Sequence edits to a minibinder against CbbY

The target is protein CbbY from Cereibacter sphaeroides.

Target sequence: MIEAILFDVDGTLAETEELHRRAFNETFAALGVDWFWDREEYRELLTTTGGKERIARFLRHQKGDPAPLPIADIHRAKTERFVALMAEGEIALRPGIADLIAEAKRAGIRLAVATTTSLPNVEALCRACFGHPAREIFDVIAAGDMVAEKKPSPDIYRLALRELDVPPERAVALEDSLNGLRAAKGAGLRCIVSPGFYTRHEEFAGADRLLDSFAELGGLAGLDLTAPVA

Starting binder sequence: MSEKKIEELRELIYSLLEMFGYSEKEAKDLVKKDKKKRRKILKEKSEGGYRLLVKIFGKEEVEKYLN

Modelled complex:
């Protein structure tokens, strides 16, 4: 029935944006500035694409300490802290994800990633969470730099389906965000959504299932959406 | 260390260097040939990257590759 599962990464496999926020705040403290991004402020900053761009946006609107370094150097320091936090075990798969992946592999169901993030980020996360290269976990890795348009464009999901050689009616997408849901539906996929920490306020009209946690999925049986797609 | 394990270590180093802002060409050169420079970058300027390599591959193997 289902032949493939296509995973979003950020917010879906793991709460990577929380780790980024922590890395930013720890970097700010280490630099001796009075900046602190709580979750509400970071959610607003996430509407700006790119970590350097978020620092720039913040600096235009804040009244605290001036930047002690060029933005690129602050961002590099944050990225070093982010990687250190991963090495310290401060990132984990969201509940239900590891069990689903293991069950799918035992059943011969193929696994893919369809993500707006970069290949290096996918590799680092897989090494941190699984101890293995991404290609040992996922049969197909479709990353943001492989397509011209990012989600909500369906292109990344269409690429993943093409590489899997699986029609969309025999696959299912897992997502945490409205943009990801729109991308998956635009590719003809059924999509199960479990909002991430930063997407809980979004509206998910069109989701085939909406879960508070992927732990509620019910394993592979929970992917059986039984009604014919067509 | 097996050929497969050495390649996995190179791939992670390459990924880390790209995350830290090195261009694709710079990262490839550091992985393939500039042994002393990559050691300096990873051990002296990239403590987070070094820690992740050690966690995954073990300190002995990482040091052997970097030396």
């Amino acid at each position: 029935m289902i032949e493939a599962i296509l995973f979003d990464v950020d917010g879906t496999l793991a709460e990577t944006e929380e780790l980024h926020r922590r890395a930013f705040n720890e970097t700010f403290a280490a630099l001796g500035v009075d900046w602190f991004w709580d979750r509400e402020e970071y959610r607003e900053l996430l509407t700006t694409t790119g970590g350097k761009e978020r620092i720039a946006r913040f600096l235009r609107h804040q009244k605290g300490d001036p930047a002690p370094l060029p933005i690129a150097d602050i961002h590099r320091a944050k990225t070093e802290r982010f990687v250190a936090l991963m090495a310290e075990g401060e990132i984990a798969l969201r509940p239900g994800i590891a069990d689903l992946i293991a069950e799918a592999k035992r059943a011969g169901i193929r696994l893919a990633v369809a993500t707006t993030t970069s290949l290096p980020n996918v590799e680092a996360l897989c090494r941190a969470c699984f101890g293995h290269p991404a290609r040992e976990i996922f049969d197909v890795i479709a990353a943001g730099d492989m397509v011209a348009e990012k989600k909500p464009s369906p292109d990344i999901y269409r690429l993943a389906l093409r590489e899997l050689d699986v029609p969309p009616e025999r696959a299912v997408a897992l997502e945490d965000s409205l943009n990801g849901l729109r991308a998956a539906k635009g590719a003809g996929l059924r999509c199960i959504v479990s909002p991430g920490f930063y997407t809980r306020h979004e509206e998910f009209a069109g989701a085939d299932r909406l879960l508070d946690s992927f732990a509620e999925l019910g394993g592979l049986a929970g992917l059986d959406l039984t009604a014919p797609v067509a | 260390m097996s050929e497969k394990k050495i390649e996995e270590l190179r791939e992670l180093i390459y990924s880390l260097l790209e995350m830290f802002g090195y261009s694709e060409k710079e990262a490839k050169d550091l992985v393939k040939k500039d042994k002393k420079k990559r050691r300096k970058i990873l051990k002296e300027k990239s403590e987070g990257g070094y820690r992740l390599l050690v966690k995954i591959f073990g300190k002995e193997e990482v040091e052997k590759y970097l030396n």

All structures and outcomes described here are computed predictions, and none has been tested by experiment.

Step 1 gives the starting binder lysine in place of Arg39, valine in place of Ile56 and alanine in place of Glu61. Predicted binding moves upward, and this design becomes the baseline. Val56, in helix 4, rests against target Arg127 as isoleucine did, and binder Leu52 gains contact with target Ala128. Positions 39 and 61 have no lasting contact with the target before or after, and this step alone cannot apportion the gain.

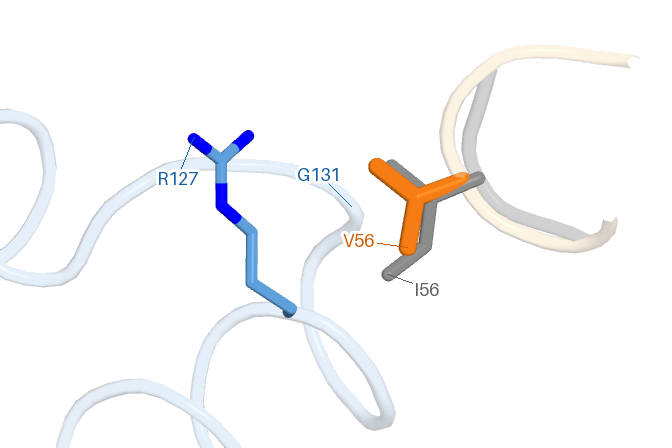
Valine in place of Ile56 near target Arg127 and Gly131, with the old side chain gray, the new one orange and target residues blue. In every panel, a dashed line is a polar contact in that particular model; a bond that most other predictions lack is treated as absent in the text.

Step 2 alters the binder with tyrosine in place of both Glu8 and Ser15, and asparagine in place of Lys45. Its modelled grip is loosened, so the baseline stands. In helix 1, Tyr8 hydrogen-bonds to target Glu136 but gives up glutamate's salt bridge and backbone hydrogen bond with target Arg127. Tyr15 adds contact with target Leu119, while binder Met19 loses target Val83 and Asn121. The losses may outweigh what the rings add.

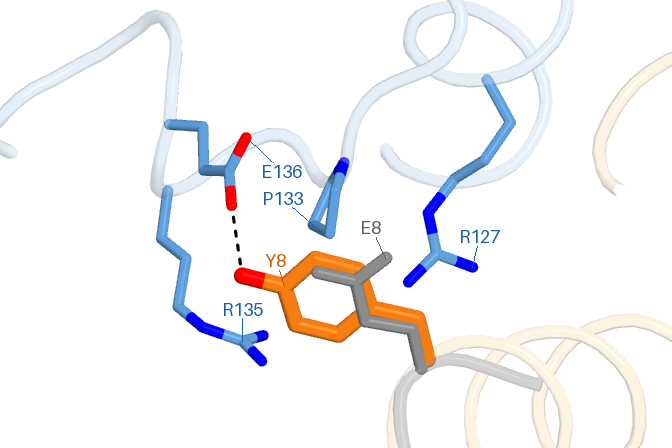
Tyrosine in place of Glu8, with target Arg127, Pro133, Arg135 and Glu136.

In step 3, glutamine in place of Glu18, proline in place of Glu47 and alanine in place of Gly48 leave a stronger predicted binder, which becomes the baseline. Ala48, in helix 4, lies against target Glu80, Val83 and Ala84, where glycine offered only a backbone hydrogen bond to Glu80. Gln18 still meets target Pro120, and position 47 still only grazes target Glu80. The added methyl group may fill a small gap, and removing an acid near Glu80 may also help, but neither effect is isolated.

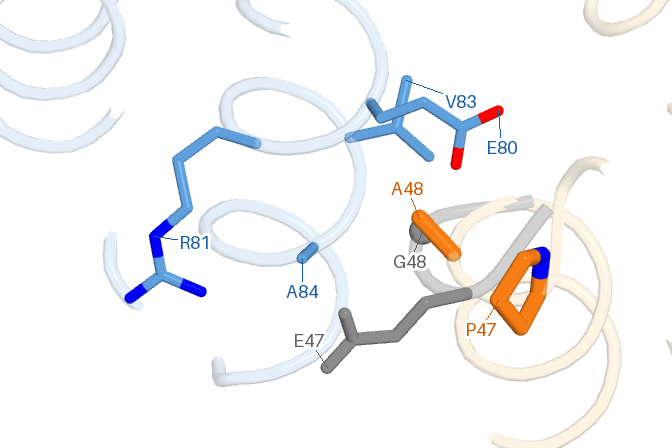
Alanine in place of Gly48 and proline in place of Glu47, with target Glu80, Arg81, Val83 and Ala84.

Step 4 introduces isoleucine in place of Glu8, glycine in place of Leu16 and isoleucine in place of Lys55. Computed binding falls far below the baseline, and the edits are dropped. The binder cannot be placed reliably, so only the old contacts offer clues. Isoleucine cannot reproduce the Glu8 salt bridge, while glycine removes the side chain that covered target Val83 and may destabilize helix 1.

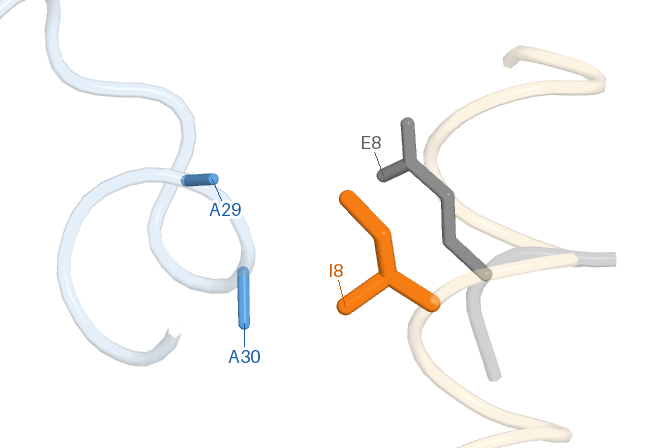
Isoleucine in place of Glu8, with the old binder overlaid on the new pose and target Ala29 and Ala30 drawn.

Step 5 alters the binder with histidine in place of Ser46. Its predicted grip tightens slightly, and the edit joins the baseline. In this loop position, serine hydrogen-bonds to target Arg76 and Glu80, whereas histidine bonds only to Glu80. The imidazole may be a better partner for that carboxylate, although the contacts do not clearly explain the small gain.

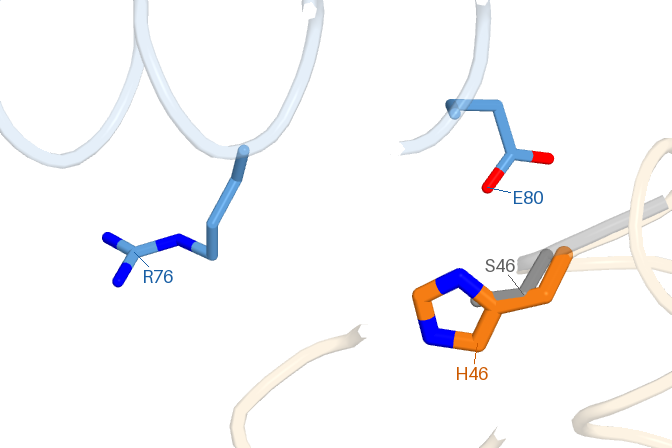
Histidine in place of Ser46, with target Arg76 and Glu80.

In step 6, glutamate in place of both Lys45 and Arg51, with serine in place of His46, leaves a weaker predicted binder, which is not kept. Ser46 here lacks the hydrogen bond to target Glu80. Position 51 trades one like-charge neighbor, target Arg81, for another, target Glu88, and Glu45 lies just within reach of target Glu80. Extra negative charge probably suits this acid-bearing helix poorly.

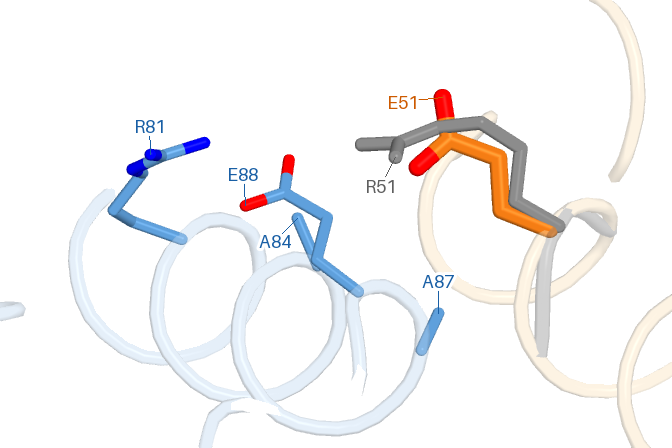
Glutamate in place of Arg51, with target Arg81, Ala84, Ala87 and Glu88.

Step 7 brings tyrosine in place of Glu8, alanine in place of His46 and tryptophan in place of Val56. Modelled binding moves sharply downward, and the baseline is retained. The binder shifts, with Trp56 spreading over target Pro120, Glu123, Ala124 and Arg127, and Tyr8 bonding to target Glu123. Salt bridges from binder Lys4, Glu8 and Glu11 disappear, as does the hydrogen bond from position 46. The bulky rings may make their new contacts at the cost of the original alignment.

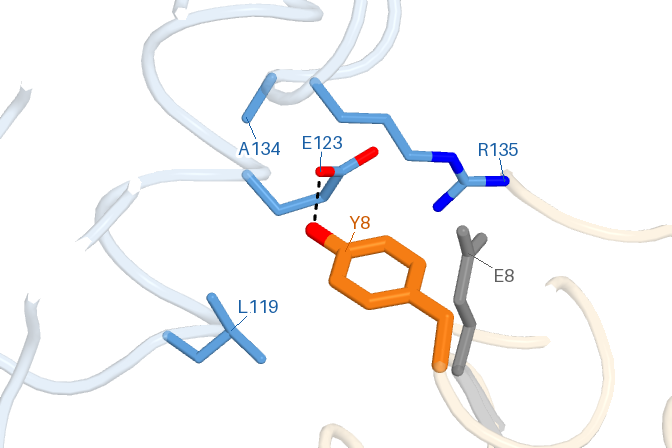
Tyrosine in place of Glu8, with the old binder overlaid on the new pose and target Leu119, Glu123 and Arg135 drawn.

Step 8 alters the binder only by lysine in place of Glu8. Its computed grip is loosened, and the edit is discarded. Lysine turns a like-charge pairing with target Glu136 into a salt bridge, but forfeits the bridge to target Arg127. The bridges from binder Lys4 to target Glu136 and binder Glu11 to target Arg135 also vanish. Glu8 thus appears to support a charge network worth more than the local repulsion costs.

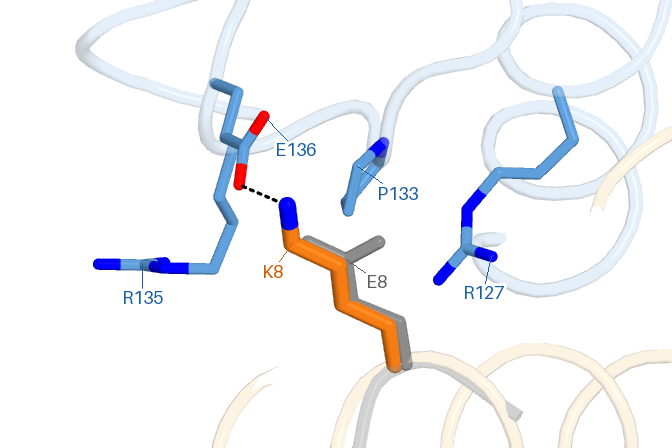
Lysine in place of Glu8, with target Arg127, Pro133, Arg135 and Glu136.

In step 9, glutamate in place of Ala61 leaves a weaker predicted binder, so alanine stays. Neither residue steadily touches the target from this site in helix 5, yet binder Glu8 loses its backbone hydrogen bond and packing with target Arg127, and binder Met19 loses target Pro120. This reversal suggests that Ala61 contributed in step 1, by an indirect route that the contacts do not reveal.

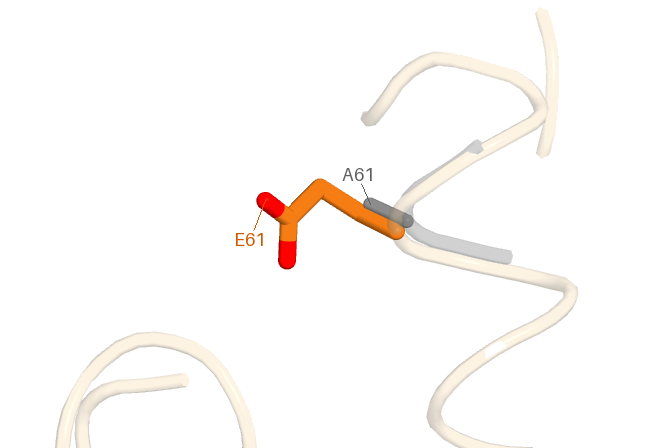
Glutamate in place of Ala61, with no target residue near enough to draw.

Step 10 introduces glutamate in place of Lys33, serine in place of His46 and glutamine in place of Lys55. Predicted binding drops steeply, and the baseline is unchanged. Ser46 still bonds to target Glu80, Gln55 still meets target Ala87, and position 33 in helix 2 remains without a stable contact. Binder Met19 loses target Pro120 and Ala124, which may matter, but the edited sites do not explain so large a decline.

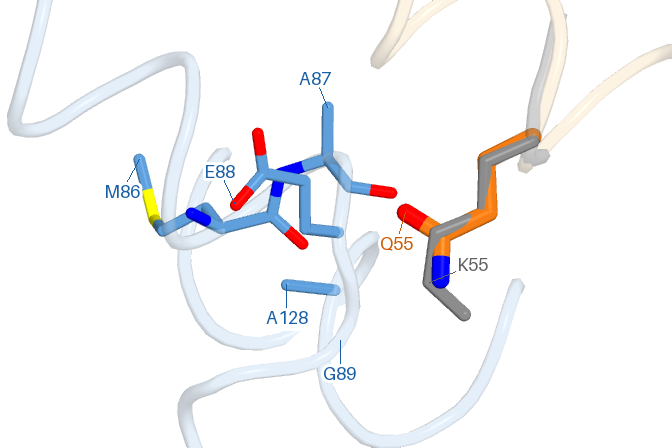
Glutamine in place of Lys55, with target Met86, Ala87 and Glu88.

Step 11 alters the binder with histidine in place of Phe20, glutamate in place of Lys45 and methionine in place of Arg51. Its modelled grip is greatly loosened, and none is kept. His20 hydrogen-bonds to target Glu80 but lacks phenylalanine's contact with target Val83, while binder His46 loses its own bond to Glu80. Met51 gains contact with target Ala87. A polar ring may be a poor cover for this partly nonpolar patch, although the effects are not separated.

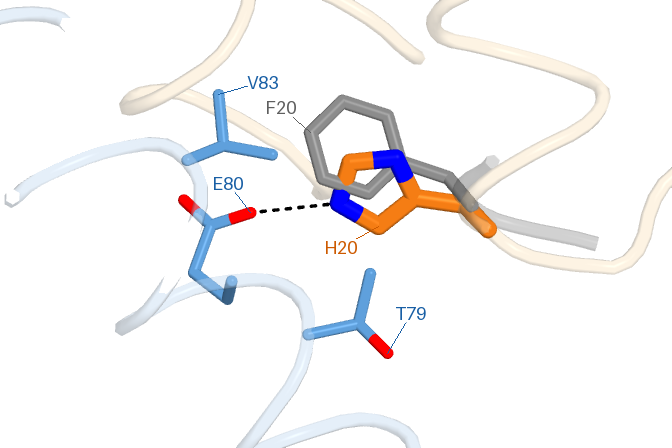
Histidine in place of Phe20, with target Thr79, Glu80 and Val83.

In step 12, glutamate in place of Leu12, tyrosine in place of Pro47 and valine in place of Leu52 leave a far weaker predicted binder, which is set aside. No dependable arrangement of the complex emerges. In the baseline, Leu12 lies along target Arg127, and Leu52 covers target Val83 and Ala87. Charging one leucine site and shortening the other plausibly disrupts this packing.

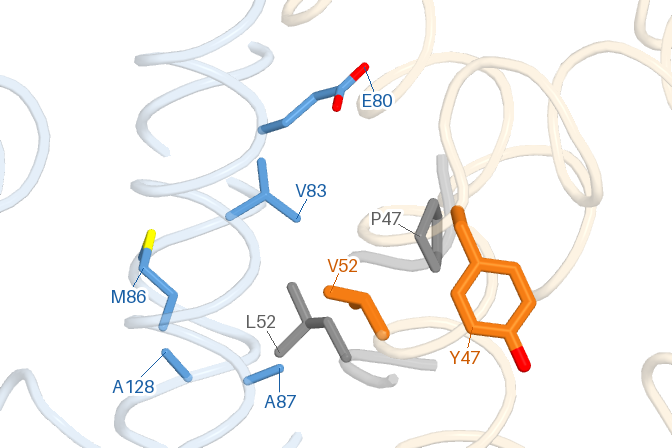
Valine in place of Leu52 and tyrosine in place of Pro47, with target Glu80, Val83 and Ala87.

Step 13 puts glutamine in place of Glu8 and isoleucine in place of both Ala48 and Leu52. Expected binding moves far downward, and the baseline holds. The binder's position is uncertain. Glutamine lacks the charge that paired with target Arg127, and a branched isoleucine may not fit where Ala48 sits close against the target helix.

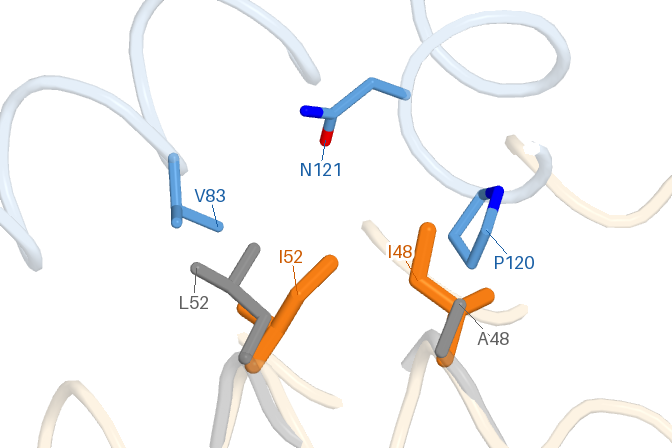
Isoleucine in place of Ala48 and Leu52, with the old binder overlaid on the new pose and target Val83, Pro120 and Asn121 drawn.

Step 14 alters the binder with lysine in place of Glu8, methionine in place of Phe20 and glutamate in place of Pro47. Its predicted grip is much looser, and the design is dropped. The new contacts cannot be trusted. Lys8 is already unfavorable alone, and the deeper loss may reflect removing the ring from target Thr79, Glu80 and Val83, or returning an acid near Glu80.

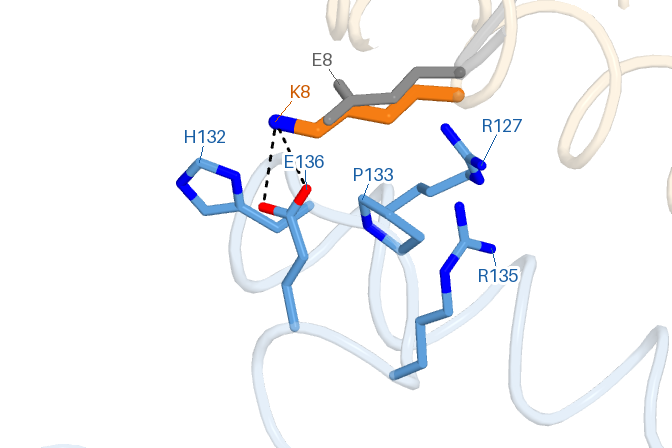
Lysine in place of Glu8, with target Arg127, His132, Pro133, Arg135 and Glu136.

In step 15, glutamate in place of Gln18, methionine in place of Phe20 and isoleucine in place of Ala48 leave a much weaker binder in the prediction, and the baseline remains. The model finds no convincing placement. Binder Phe20 and Ala48 both touch target Glu80 and Val83, so changing them together may spoil the fit on that shared patch.

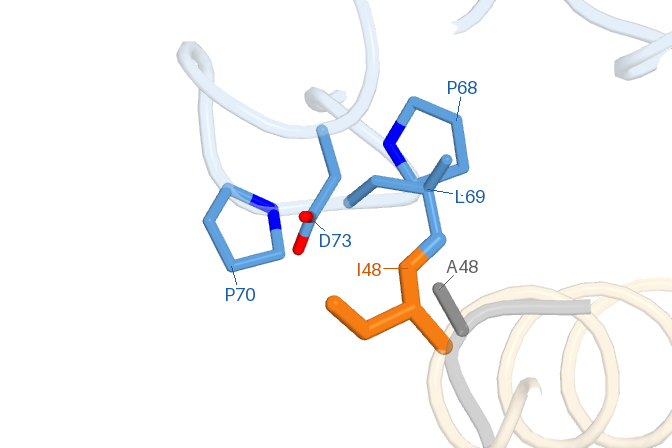
Isoleucine in place of Ala48, with the old binder overlaid on the new pose and target Pro68, Leu69, Pro70 and Asp73 drawn.

Step 16 combines lysine in place of Glu8, methionine in place of Phe20 and isoleucine in place of Ala48. Computed binding falls a long way, and the edits are rejected. The bound geometry is again doubtful. The combination probably disturbs both the charge network around target Arg127 and the packing around target Val83.

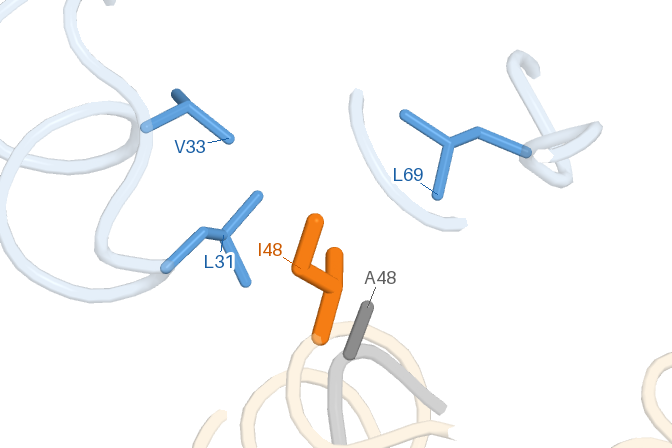
Isoleucine in place of Ala48, with the old binder overlaid on the new pose and target Leu31, Val33 and Leu69 drawn.

Step 17 alters the binder with methionine in place of both Ser15 and Lys55, and tryptophan in place of Gly49. Its modelled grip slackens severely, so the baseline is kept. No reliable complex results. Gly49 only brushes target Val83, and a large indole there could crowd the interface or the binder's own fold. The contacts of Ser15 with target Pro120 and Glu123 may also suffer.

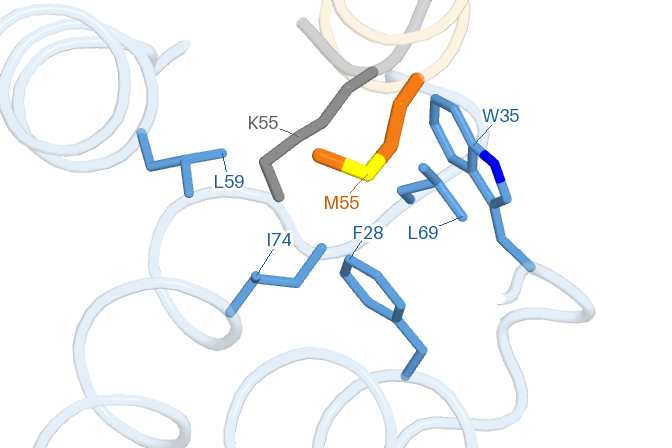
Methionine in place of Lys55, with the old binder overlaid on the new pose and target Phe28, Trp35 and Leu59 drawn.

In step 18, isoleucine in place of both Leu30 and Ala48, with phenylalanine in place of Lys55, leaves a far weaker predicted binder, which is not adopted. Its placement is unresolved. In the baseline, Leu30 has no persistent target contact and Lys55 rests on target Ala87. Every design with Ile48 fares very poorly, consistent with limited room there, though that edit never appears alone.

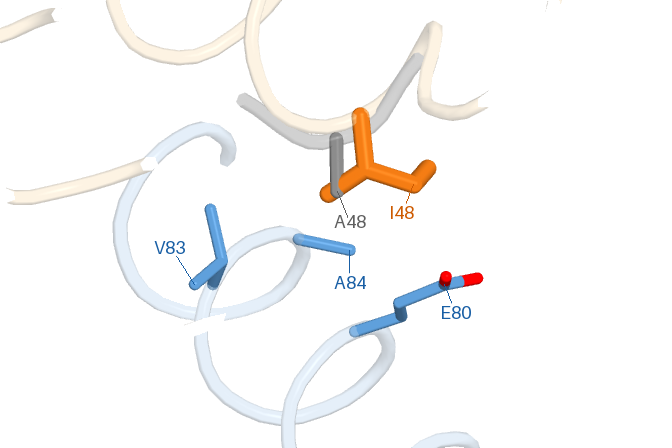
Isoleucine in place of Ala48, with target Glu80, Val83 and Ala84.

The best design overall comes from step 5 and carries Gln18, Lys39, His46, Pro47, Ala48, Val56 and Ala61. It is predicted to bind far better than the starting design, with a confidently modelled interface.

Final binder sequence: MSEKKIEELRELIYSLLQMFGYSEKEAKDLVKKDKKKRKKILKEKHPAGYRLLVKVFGKEAVEKYLN

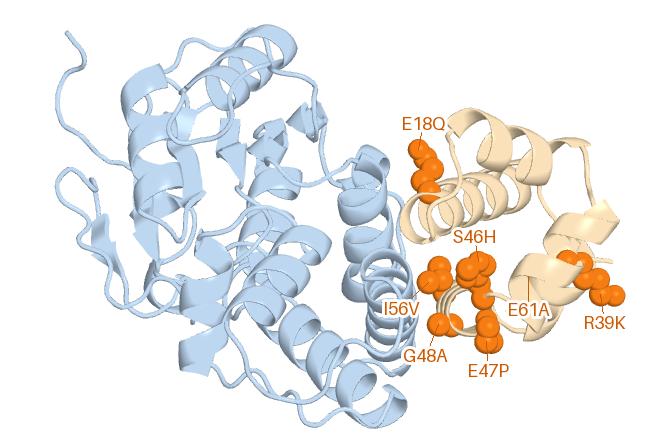
The final complex, with the target pale blue, the binder pale orange and side chains that differ from the start as orange spheres.

The predictions favor a binder that combines paired charges with close nonpolar packing. On helix 1, Lys4, Glu8 and Glu11 pair with target Glu136, Arg127 and Arg135, respectively, while binder Leu12, Val56 and Phe57 lie against Arg127. Hydrophobic Leu16, Phe20 and Leu52 on the binder gather around target Val83, and binder Met19 spans target Phe82, Pro120, Asn121 and Ala124. Near target Glu80, the favored binder has a small alanine at 48 and a hydrogen-bonding residue at 46, with histidine slightly ahead of serine. Single edits argue against lysine at 8 and glutamate at 61. Combined edits suggest, less certainly, avoiding bulky residues at 48, 49 and 56, replacement of Phe20 or the interface leucines, and added acids facing target Glu80 and Glu88.